# Nanobody variants against a biotin/lipoyl-binding carrier protein

The target is a biotin/lipoyl-binding carrier protein, or possibly one domain of it.

Target sequence: MAEDVVAPMLGKVLRLAAEPGARVKEDETLLVMEAMKMEIQVVAPRDGTLTAFRVAPGDAVDAGDVIAVLD

Starting nanobody (VHH), numbered sequentially along the chain: EVQLVESGGGVVQPGGSLRLSCAASGFTFSTSSMYWYRQAAGIERELIAAIIRNGKASYVDSVKGRFTISRDNSENTMYLQMNSLRAEDTGLYYCATFARDRKGNFQTYWGQGTLVTVSS

Predicted starting complex, target first:
């Protein structure tokens, strides 16, 4: 079942940490973003297949923006 | 409803220590990122520490090495251990989280704040 992974707050994507199509485990880092002078890891909410990123390094995001899709 | 209640603030001398607690309810604590902010008089709130669901912590440079954020998922409680306190650490300390409201929109939720005063 597809599940959206969302940004926890306003920030900027620094780097992706997983490959689209890869199997990921719960709590595995999917990407890193910068928020308010801190690097924040965004992690998988459960085991699954990372089917897509909706963002790229350098993109600004708002709280709640979909950044990845997990199947 | 999401509720966050801070405690543990007080008056302390420079170089002293305090431990803040944030009791959480109304959301799934164990899967949520949790944050500490502080606010000095006349200044906007600043994020000072974050802890993500797997326990990894991040800090701003001004507190790194002196403050430790932690969580106890069995008690739905986040902590901030503050050591080597300085006068500039004086302020109102808030815990925060980001969760969906009843309409499905992500919101930032705040506690009431707990006052930390560092003075001679």
């Amino acid at each position: 079942m597809a599940e959206d992974v969302v940004a926890p707050m306003l920030g900027k994507v620094l780097r992706l940490a997983a490959e689209p199509g890869a199997r990921v485990k719960e709590d595995e880092t999917l990407l890193v973003m910068e928020a308010m002078k801190m690097e924040i890891q965004v992690v998988a909410p459960r085991d699954g297949t990372l089917t897509a990123f909706r963002v790229a390094p350098g993109d600004a995001v708002d709280a709640g923006d979909v950044i990845a899709v997990l199947d | 409803e999401v509720q966050l209640v801070e405690s543990g603030g007080g008056v302390v001398q420079p170089g002293g220590s305090l431990r803040l607690s944030c009791a959480a309810s109304g959301f799934t604590f164990s899967t949520s990122s949790m944050y500490w902010y502080r606010q000095a008089a006349g200044i906007e709130r600043e994020l000072i520490a974050a802890i993500i669901r797997n326990g990894k912590a991040s800090y701003v440079d001004s507190v790194k090495g002196r403050f430790t954020i932690s969580r106890d998922n069995s008690e739905n409680t986040m902590y901030l251990q503050m050591n080597s306190l300085r006068a500039e650490d004086t302020g109102l300390y808030y815990c925060a989280t980001f969760a969906r409201d009843r309409k499905g929109n992500f919101q930032t939720y705040w506690g009431q704040g707990t006052l930390v005063t560092v003075s001679s």

All structures here, and all judgments of whether a mutation helps, hurts or leaves binding alone, are computed rather than measured.

## CDR2 and the CDR3 aromatics

For R53Y, in the nanobody's CDR2, the computed result is weaker binding than the starting design, which serves as the reference. The mutation trades a flexible, positively charged side chain for a neutral aromatic one. Neither design can be placed reliably on the target, so there are no contacts to explain the loss. Arg53 stays.

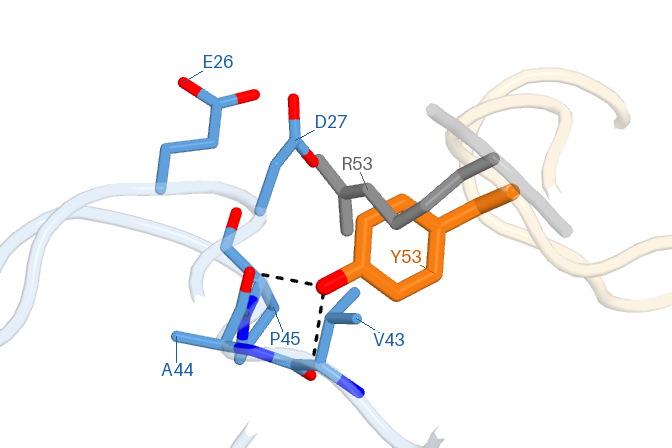
R53Y with target residues Glu26, Asp27, Val43 and Pro45, showing the old side chain in gray, the new one in orange and the target's residues in blue. The close-ups each come from a single predicted structure, whose polar contacts are dashed; the text goes by what most predictions agree on, which may be fewer bonds.

Next is F98M, in CDR3; relative to the reference, predicted binding is about the same. Methionine keeps the position hydrophobic while giving up the ring. With the binding mode uncertain both before and after, the tie says little about what this position needs, and the mutation is not carried forward.

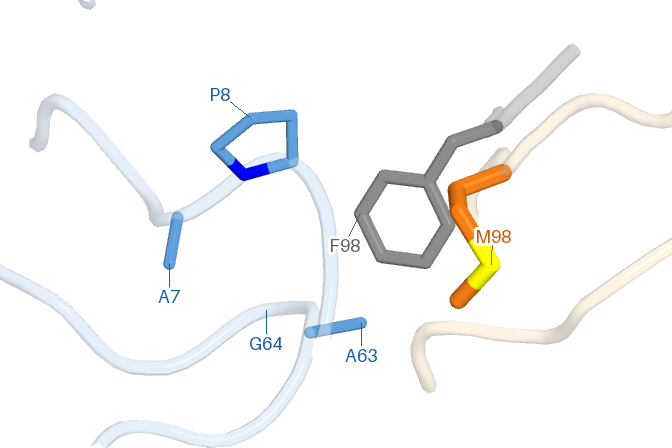
F98M with target residues Ala7, Pro8, Ala63 and Gly64.

The F106W variant, also in CDR3, is a keeper, predicted to bind far better. The nanobody now takes up a well-defined position on the target, with Trp106 lying against Val6 on a target strand. Tryptophan offers a broader ring surface than phenylalanine, and covering the valine with it plausibly helps anchor the loop, though there are no trustworthy Phe106 contacts to compare. This variant becomes the reference.

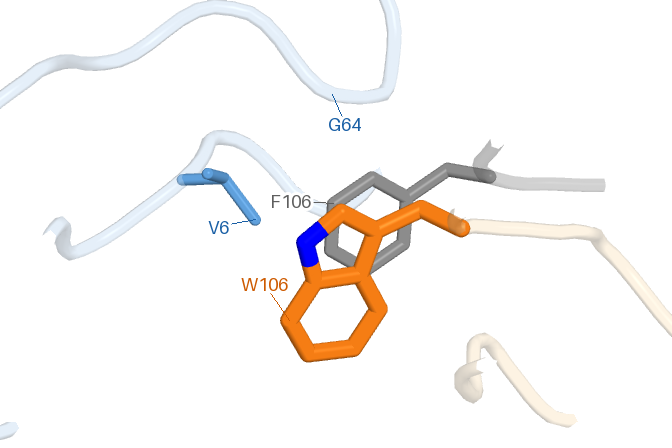
F106W with target residues Val6 and Gly64.

## CDR2 along the acidic loop and neighboring strand

For R53I, the calculation gives much weaker binding. In the new reference, the nanobody's Arg53 forms salt bridges with Glu26 and Asp27 in a target loop, rests against target Val43 and Pro45, and hydrogen bonds to the Pro45 backbone. Isoleucine is hydrophobic, but it has no charge, no side-chain hydrogen bond donor and less reach. Those are likely reasons why the variant has no dependable binding mode, and Arg53 is retained.

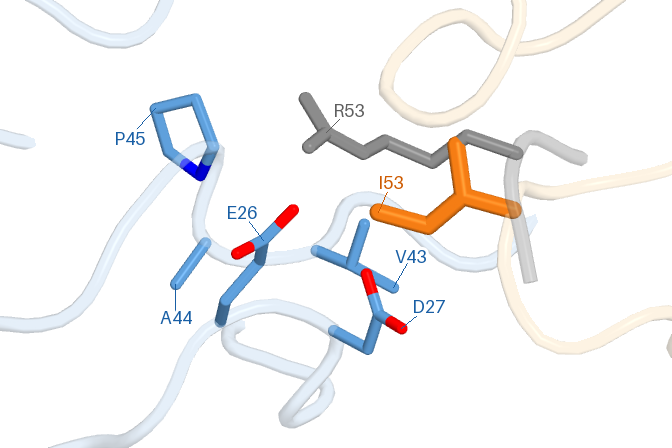
R53I with target residues Glu26, Asp27, Val43 and Pro45.

With K56T, predicted binding is essentially unchanged from the reference. Lys56 of CDR2 lies against the target's Gln41, whereas the shorter threonine only grazes it. Meanwhile the nanobody's Ile52 picks up a contact with the same glutamine, which may offset the loss. The positive charge appears dispensable, but with nothing gained the reference keeps Lys56.

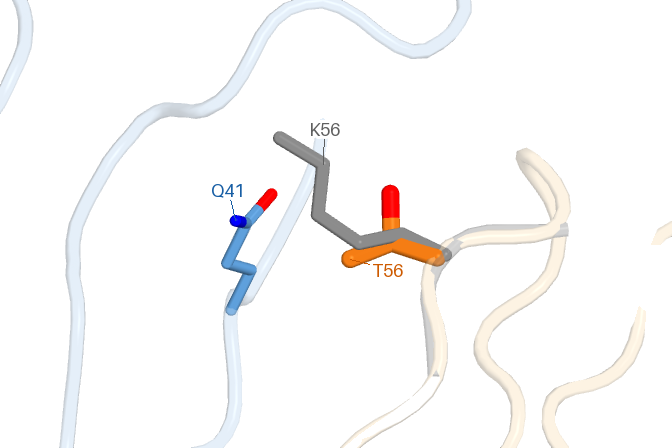
K56T with target residue Gln41.

The S58D variant is one to drop, with far weaker binding expected. The nanobody's Ser58 hydrogen bonds to the backbone of Glu39 in a target strand, and with aspartate there the model no longer settles on a complex. A serine hydroxyl is small and can donate or accept a hydrogen bond. A carboxylate can only accept and is costly to strip of water, which probably makes it a poor fit so close to the target's main chain.

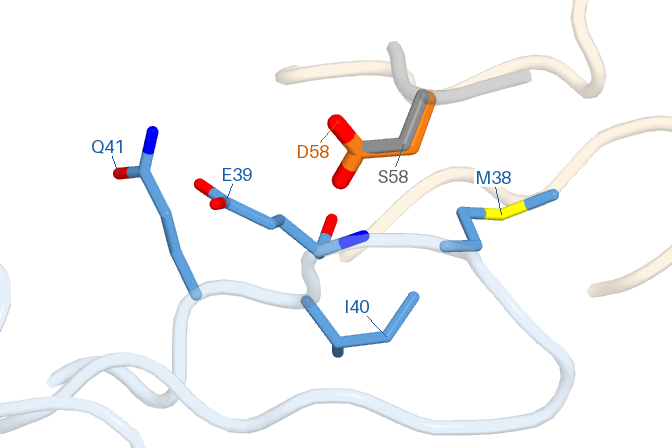
S58D with target residues Met38, Glu39, Ile40 and Gln41.

## Where CDR3 and CDR2 meet the target's loops

Computed binding for F98H is weaker than for the reference. Phe98 of CDR3 sits on a largely nonpolar patch formed by the target's Pro8, Ala63 and Gly64. Histidine holds on to Pro8 and Ala63 and adds target Met9, but it lets go of Gly64, which the nanobody's Trp106 now touches. The rearrangement does not make up the difference, perhaps because a smaller, more polar ring suits this surface less well. Phe98 stays.

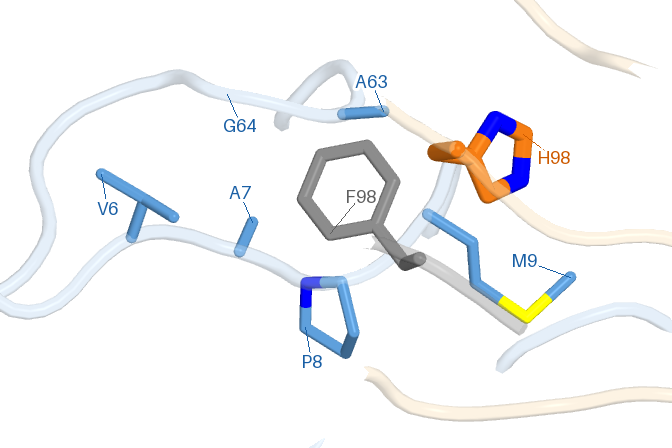
F98H with target residues Pro8, Met9, Ala63 and Gly64.

R53Y comes up again, now alongside Trp106; against this reference, predicted binding deteriorates sharply. The variant's placement on the target is too uncertain to read contacts from. Tyrosine can pack and donate a hydrogen bond, but it cannot replace arginine's salt bridges to target Glu26 and Asp27. The mutation is unfavorable in both backgrounds and is again left out.

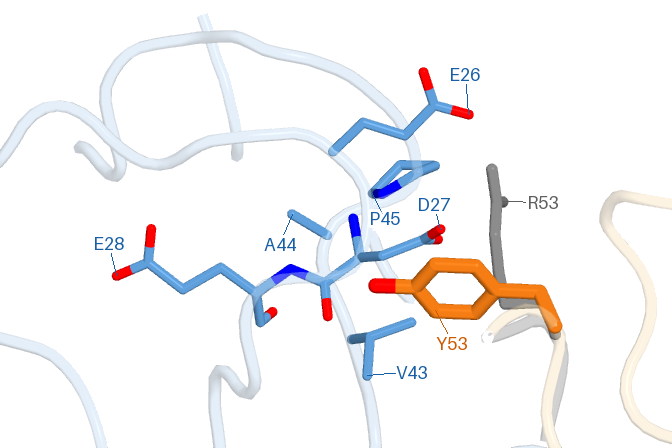
R53Y laid onto the reference's pose, with target residues Glu26, Asp27, Glu28, Val43 and Pro45.

The F98I variant is rejected, as it is modelled to bind much worse. The phenylalanine ring that covers target Pro8, Ala63 and Gly64 is gone, and no convincing complex remains. Isoleucine is more hydrophobic than histidine yet does more damage, so hydrophobicity alone seems insufficient. Flat rings often stack well on proline and on the exposed backbone at glycine, which a branched side chain would struggle to imitate.

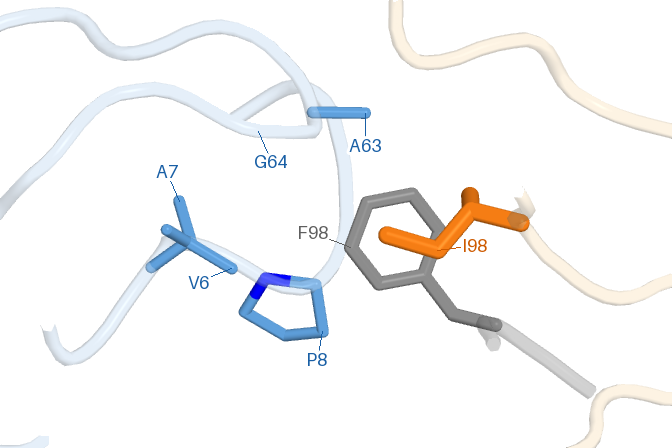
F98I with target residues Val6, Pro8, Ala63 and Gly64.

For N54S, in CDR2, the prediction is a large loss of binding. The nanobody's Asn54 nestles against target Asp27 and hydrogen bonds to its backbone, while the serine variant has no clear docking position. Serine is also polar, but it is shorter and may be unable to reach the same backbone group. Even a mild-looking swap can be expensive where a hydrogen bond needs a particular distance and angle. Asn54 is kept.

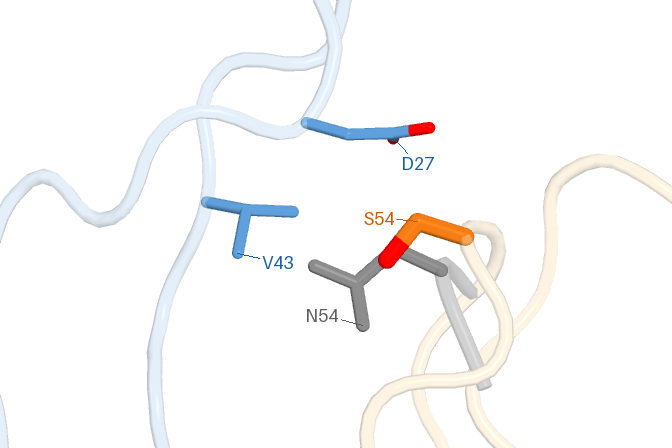
N54S with target residues Asp27 and Val43.

## Packing around target Gln41 and Pro8

Next comes K56V; relative to the reference, predicted binding improves. Val56 maintains the contact that lysine makes with target Gln41, and the nanobody's Ile52 now also meets target Val43. Threonine has nearly the same shape as valine but carries a hydroxyl in place of a methyl, and it only tied with lysine. That suggests the benefit comes from a side chain that is both compact and nonpolar, possibly by letting CDR2 sit more snugly on the strand. The reference now carries K56V and F106W.

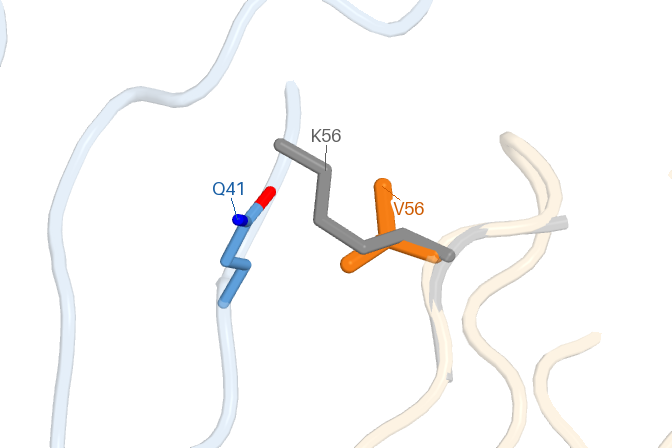
K56V with target residue Gln41.

The F98W variant is discarded, with much poorer predicted binding. Phe98 still covers target Pro8, Ala63 and Gly64 in the reference, but with tryptophan the complex becomes ill-defined. The larger ring system may simply not fit, although no reliable contacts are available to confirm that. The same substitution is strongly favored at nanobody position 106, so its value depends on the local surroundings.

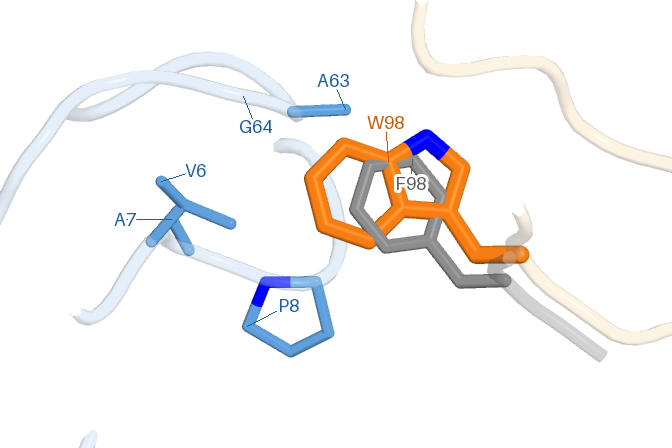
F98W with target residues Val6, Pro8, Ala63 and Gly64.

For F98V, computed binding is far weaker. Here the complex remains interpretable: Val98 touches target Pro8 and Ala63 but falls short of Gly64. Elsewhere, the nanobody's Trp106 gains a contact with target Gly64, and its Ala50 gains one with target Ile40. These additions do not rescue the variant, which fits the idea that a flat ring of the right size matters at position 98. The reference is unchanged.

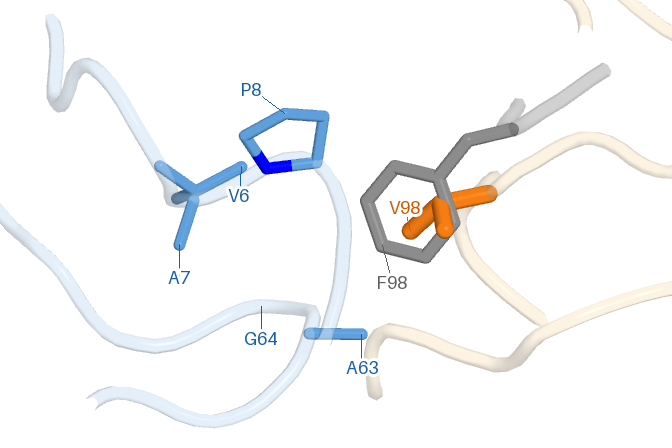
F98V with target residues Val6, Pro8, Ala63 and Gly64.

## Around target Glu26 and Asp27

With N54Y, predicted binding falls far below that of the reference. The mutation removes the amide that hydrogen bonds to the backbone of target Asp27, and the nanobody can no longer be positioned with any certainty. Since both the smaller serine and the much larger tyrosine do badly, the site probably depends on asparagine's particular length and bonding geometry. Asn54 stays.

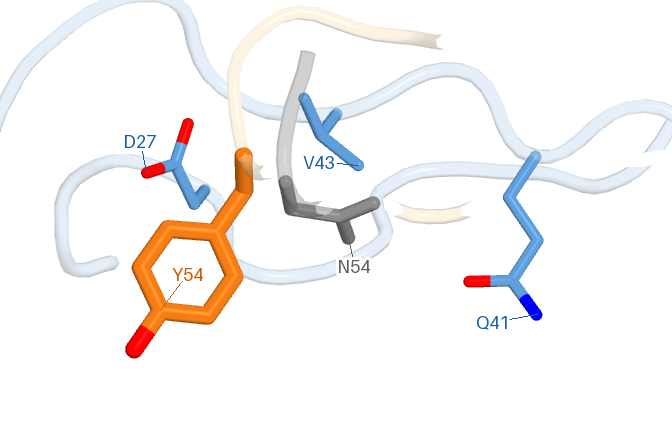
N54Y with target residues Asp27, Gln41 and Val43.

The R53K variant is another to drop, expected to bind far worse. Lysine preserves the salt bridges to target Glu26 and Asp27, and it leans against Asp27. However, it loses arginine's packing with target Val43 and Pro45 and the hydrogen bond to the Pro45 backbone. The nanobody's neighboring Asn54 also loses its hydrogen bond to the Asp27 backbone. Charge therefore looks like only part of the job, and arginine's longer reach and flat guanidinium group seem to let it engage both target loops at once.

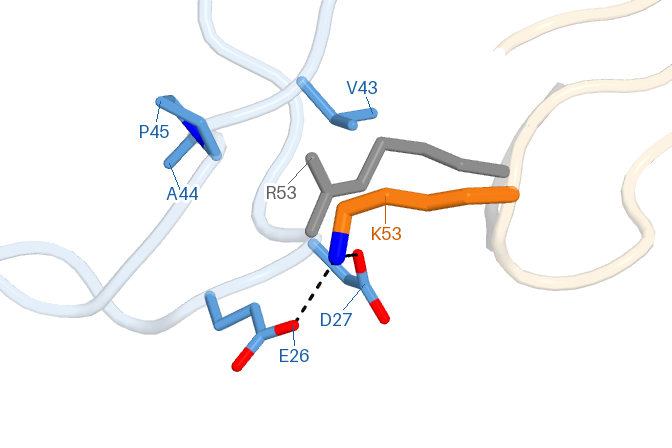
R53K with target residues Glu26, Asp27, Val43 and Pro45.

For R53I, this time with Val56 present, the computed result is again much weaker binding. Without arginine's links to the target's acidic loop and to Val43 and Pro45, no credible binding mode emerges. Whatever Val56 adds nearby apparently cannot compensate, and Arg53 remains.

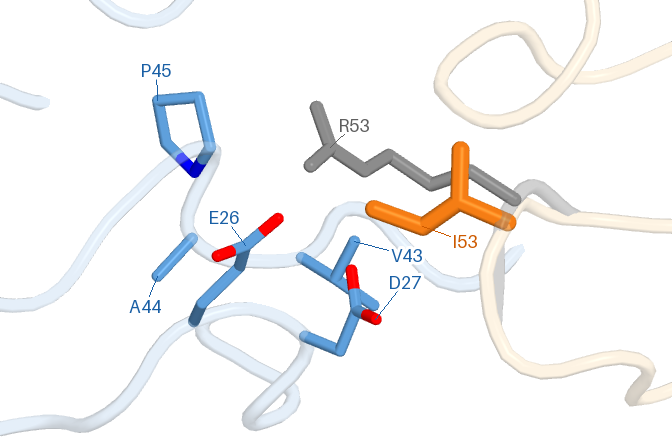
R53I laid onto the reference's pose, with target residues Glu26, Asp27, Val43 and Pro45.

T31K changes CDR1; relative to the reference, predicted binding improves. The nanobody's Thr31 makes only glancing contact with target Glu26, whereas Lys31 forms a salt bridge with it. The added length and positive charge probably explain the gain, giving Glu26 another partner while its salt bridge with the nanobody's Arg53 stays intact. The mutation is kept.

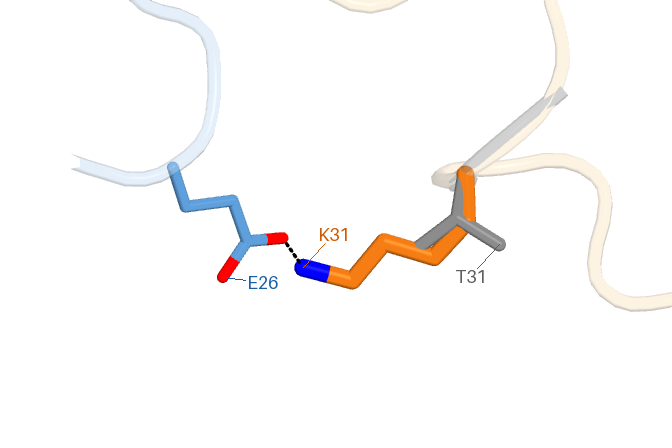
T31K with target residue Glu26.

## The interface as a whole

The best design of the series combines T31K, K56V and F106W. It is predicted to bind far better than the starting nanobody, and its interface is modelled with confidence.

Final sequence: EVQLVESGGGVVQPGGSLRLSCAASGFTFSKSSMYWYRQAAGIERELIAAIIRNGVASYVDSVKGRFTISRDNSENTMYLQMNSLRAEDTGLYYCATFARDRKGNWQTYWGQGTLVTVSS

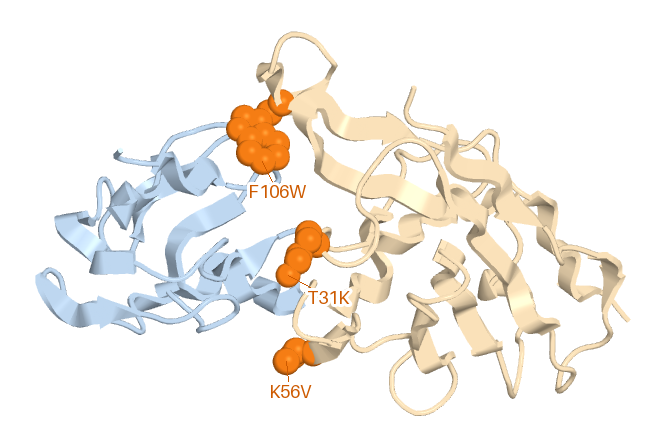
The whole final complex, with the target in pale blue, the nanobody in pale orange and the side chains that differ from the start as orange spheres.

At the target's acidic loop, the predictions favor positive charge with the right reach. That means lysine at binder position 31 for target Glu26, and specifically arginine at 53, which spans target Glu26, Asp27, Val43 and Pro45. They also favor small, neutral polar side chains against the target's main chain. In the final model, the binder's Asn54 hydrogen bonds to the backbone of target Asp27 and also to Gln41, while its Ser58 bonds to the backbone of target Glu39 and touches Met38.

For packing, the preferred binder residues are a compact, nonpolar valine at 56 against target Gln41, tryptophan at 106 over target Val6, and phenylalanine at 98 across target Pro8, Ala63 and Gly64. The binder's Tyr35, Tyr37, Leu47 and Val60 together cover the target's Met9, Met36 and Met38, and its Ile52 meets target Val43, but no variant tests how much these contribute.

The predictions argue against lysine, isoleucine or tyrosine at binder position 53, serine or tyrosine at 54, and aspartate at 58. At 98, they favor keeping phenylalanine and avoiding a branched side chain, a more polar ring or a larger one.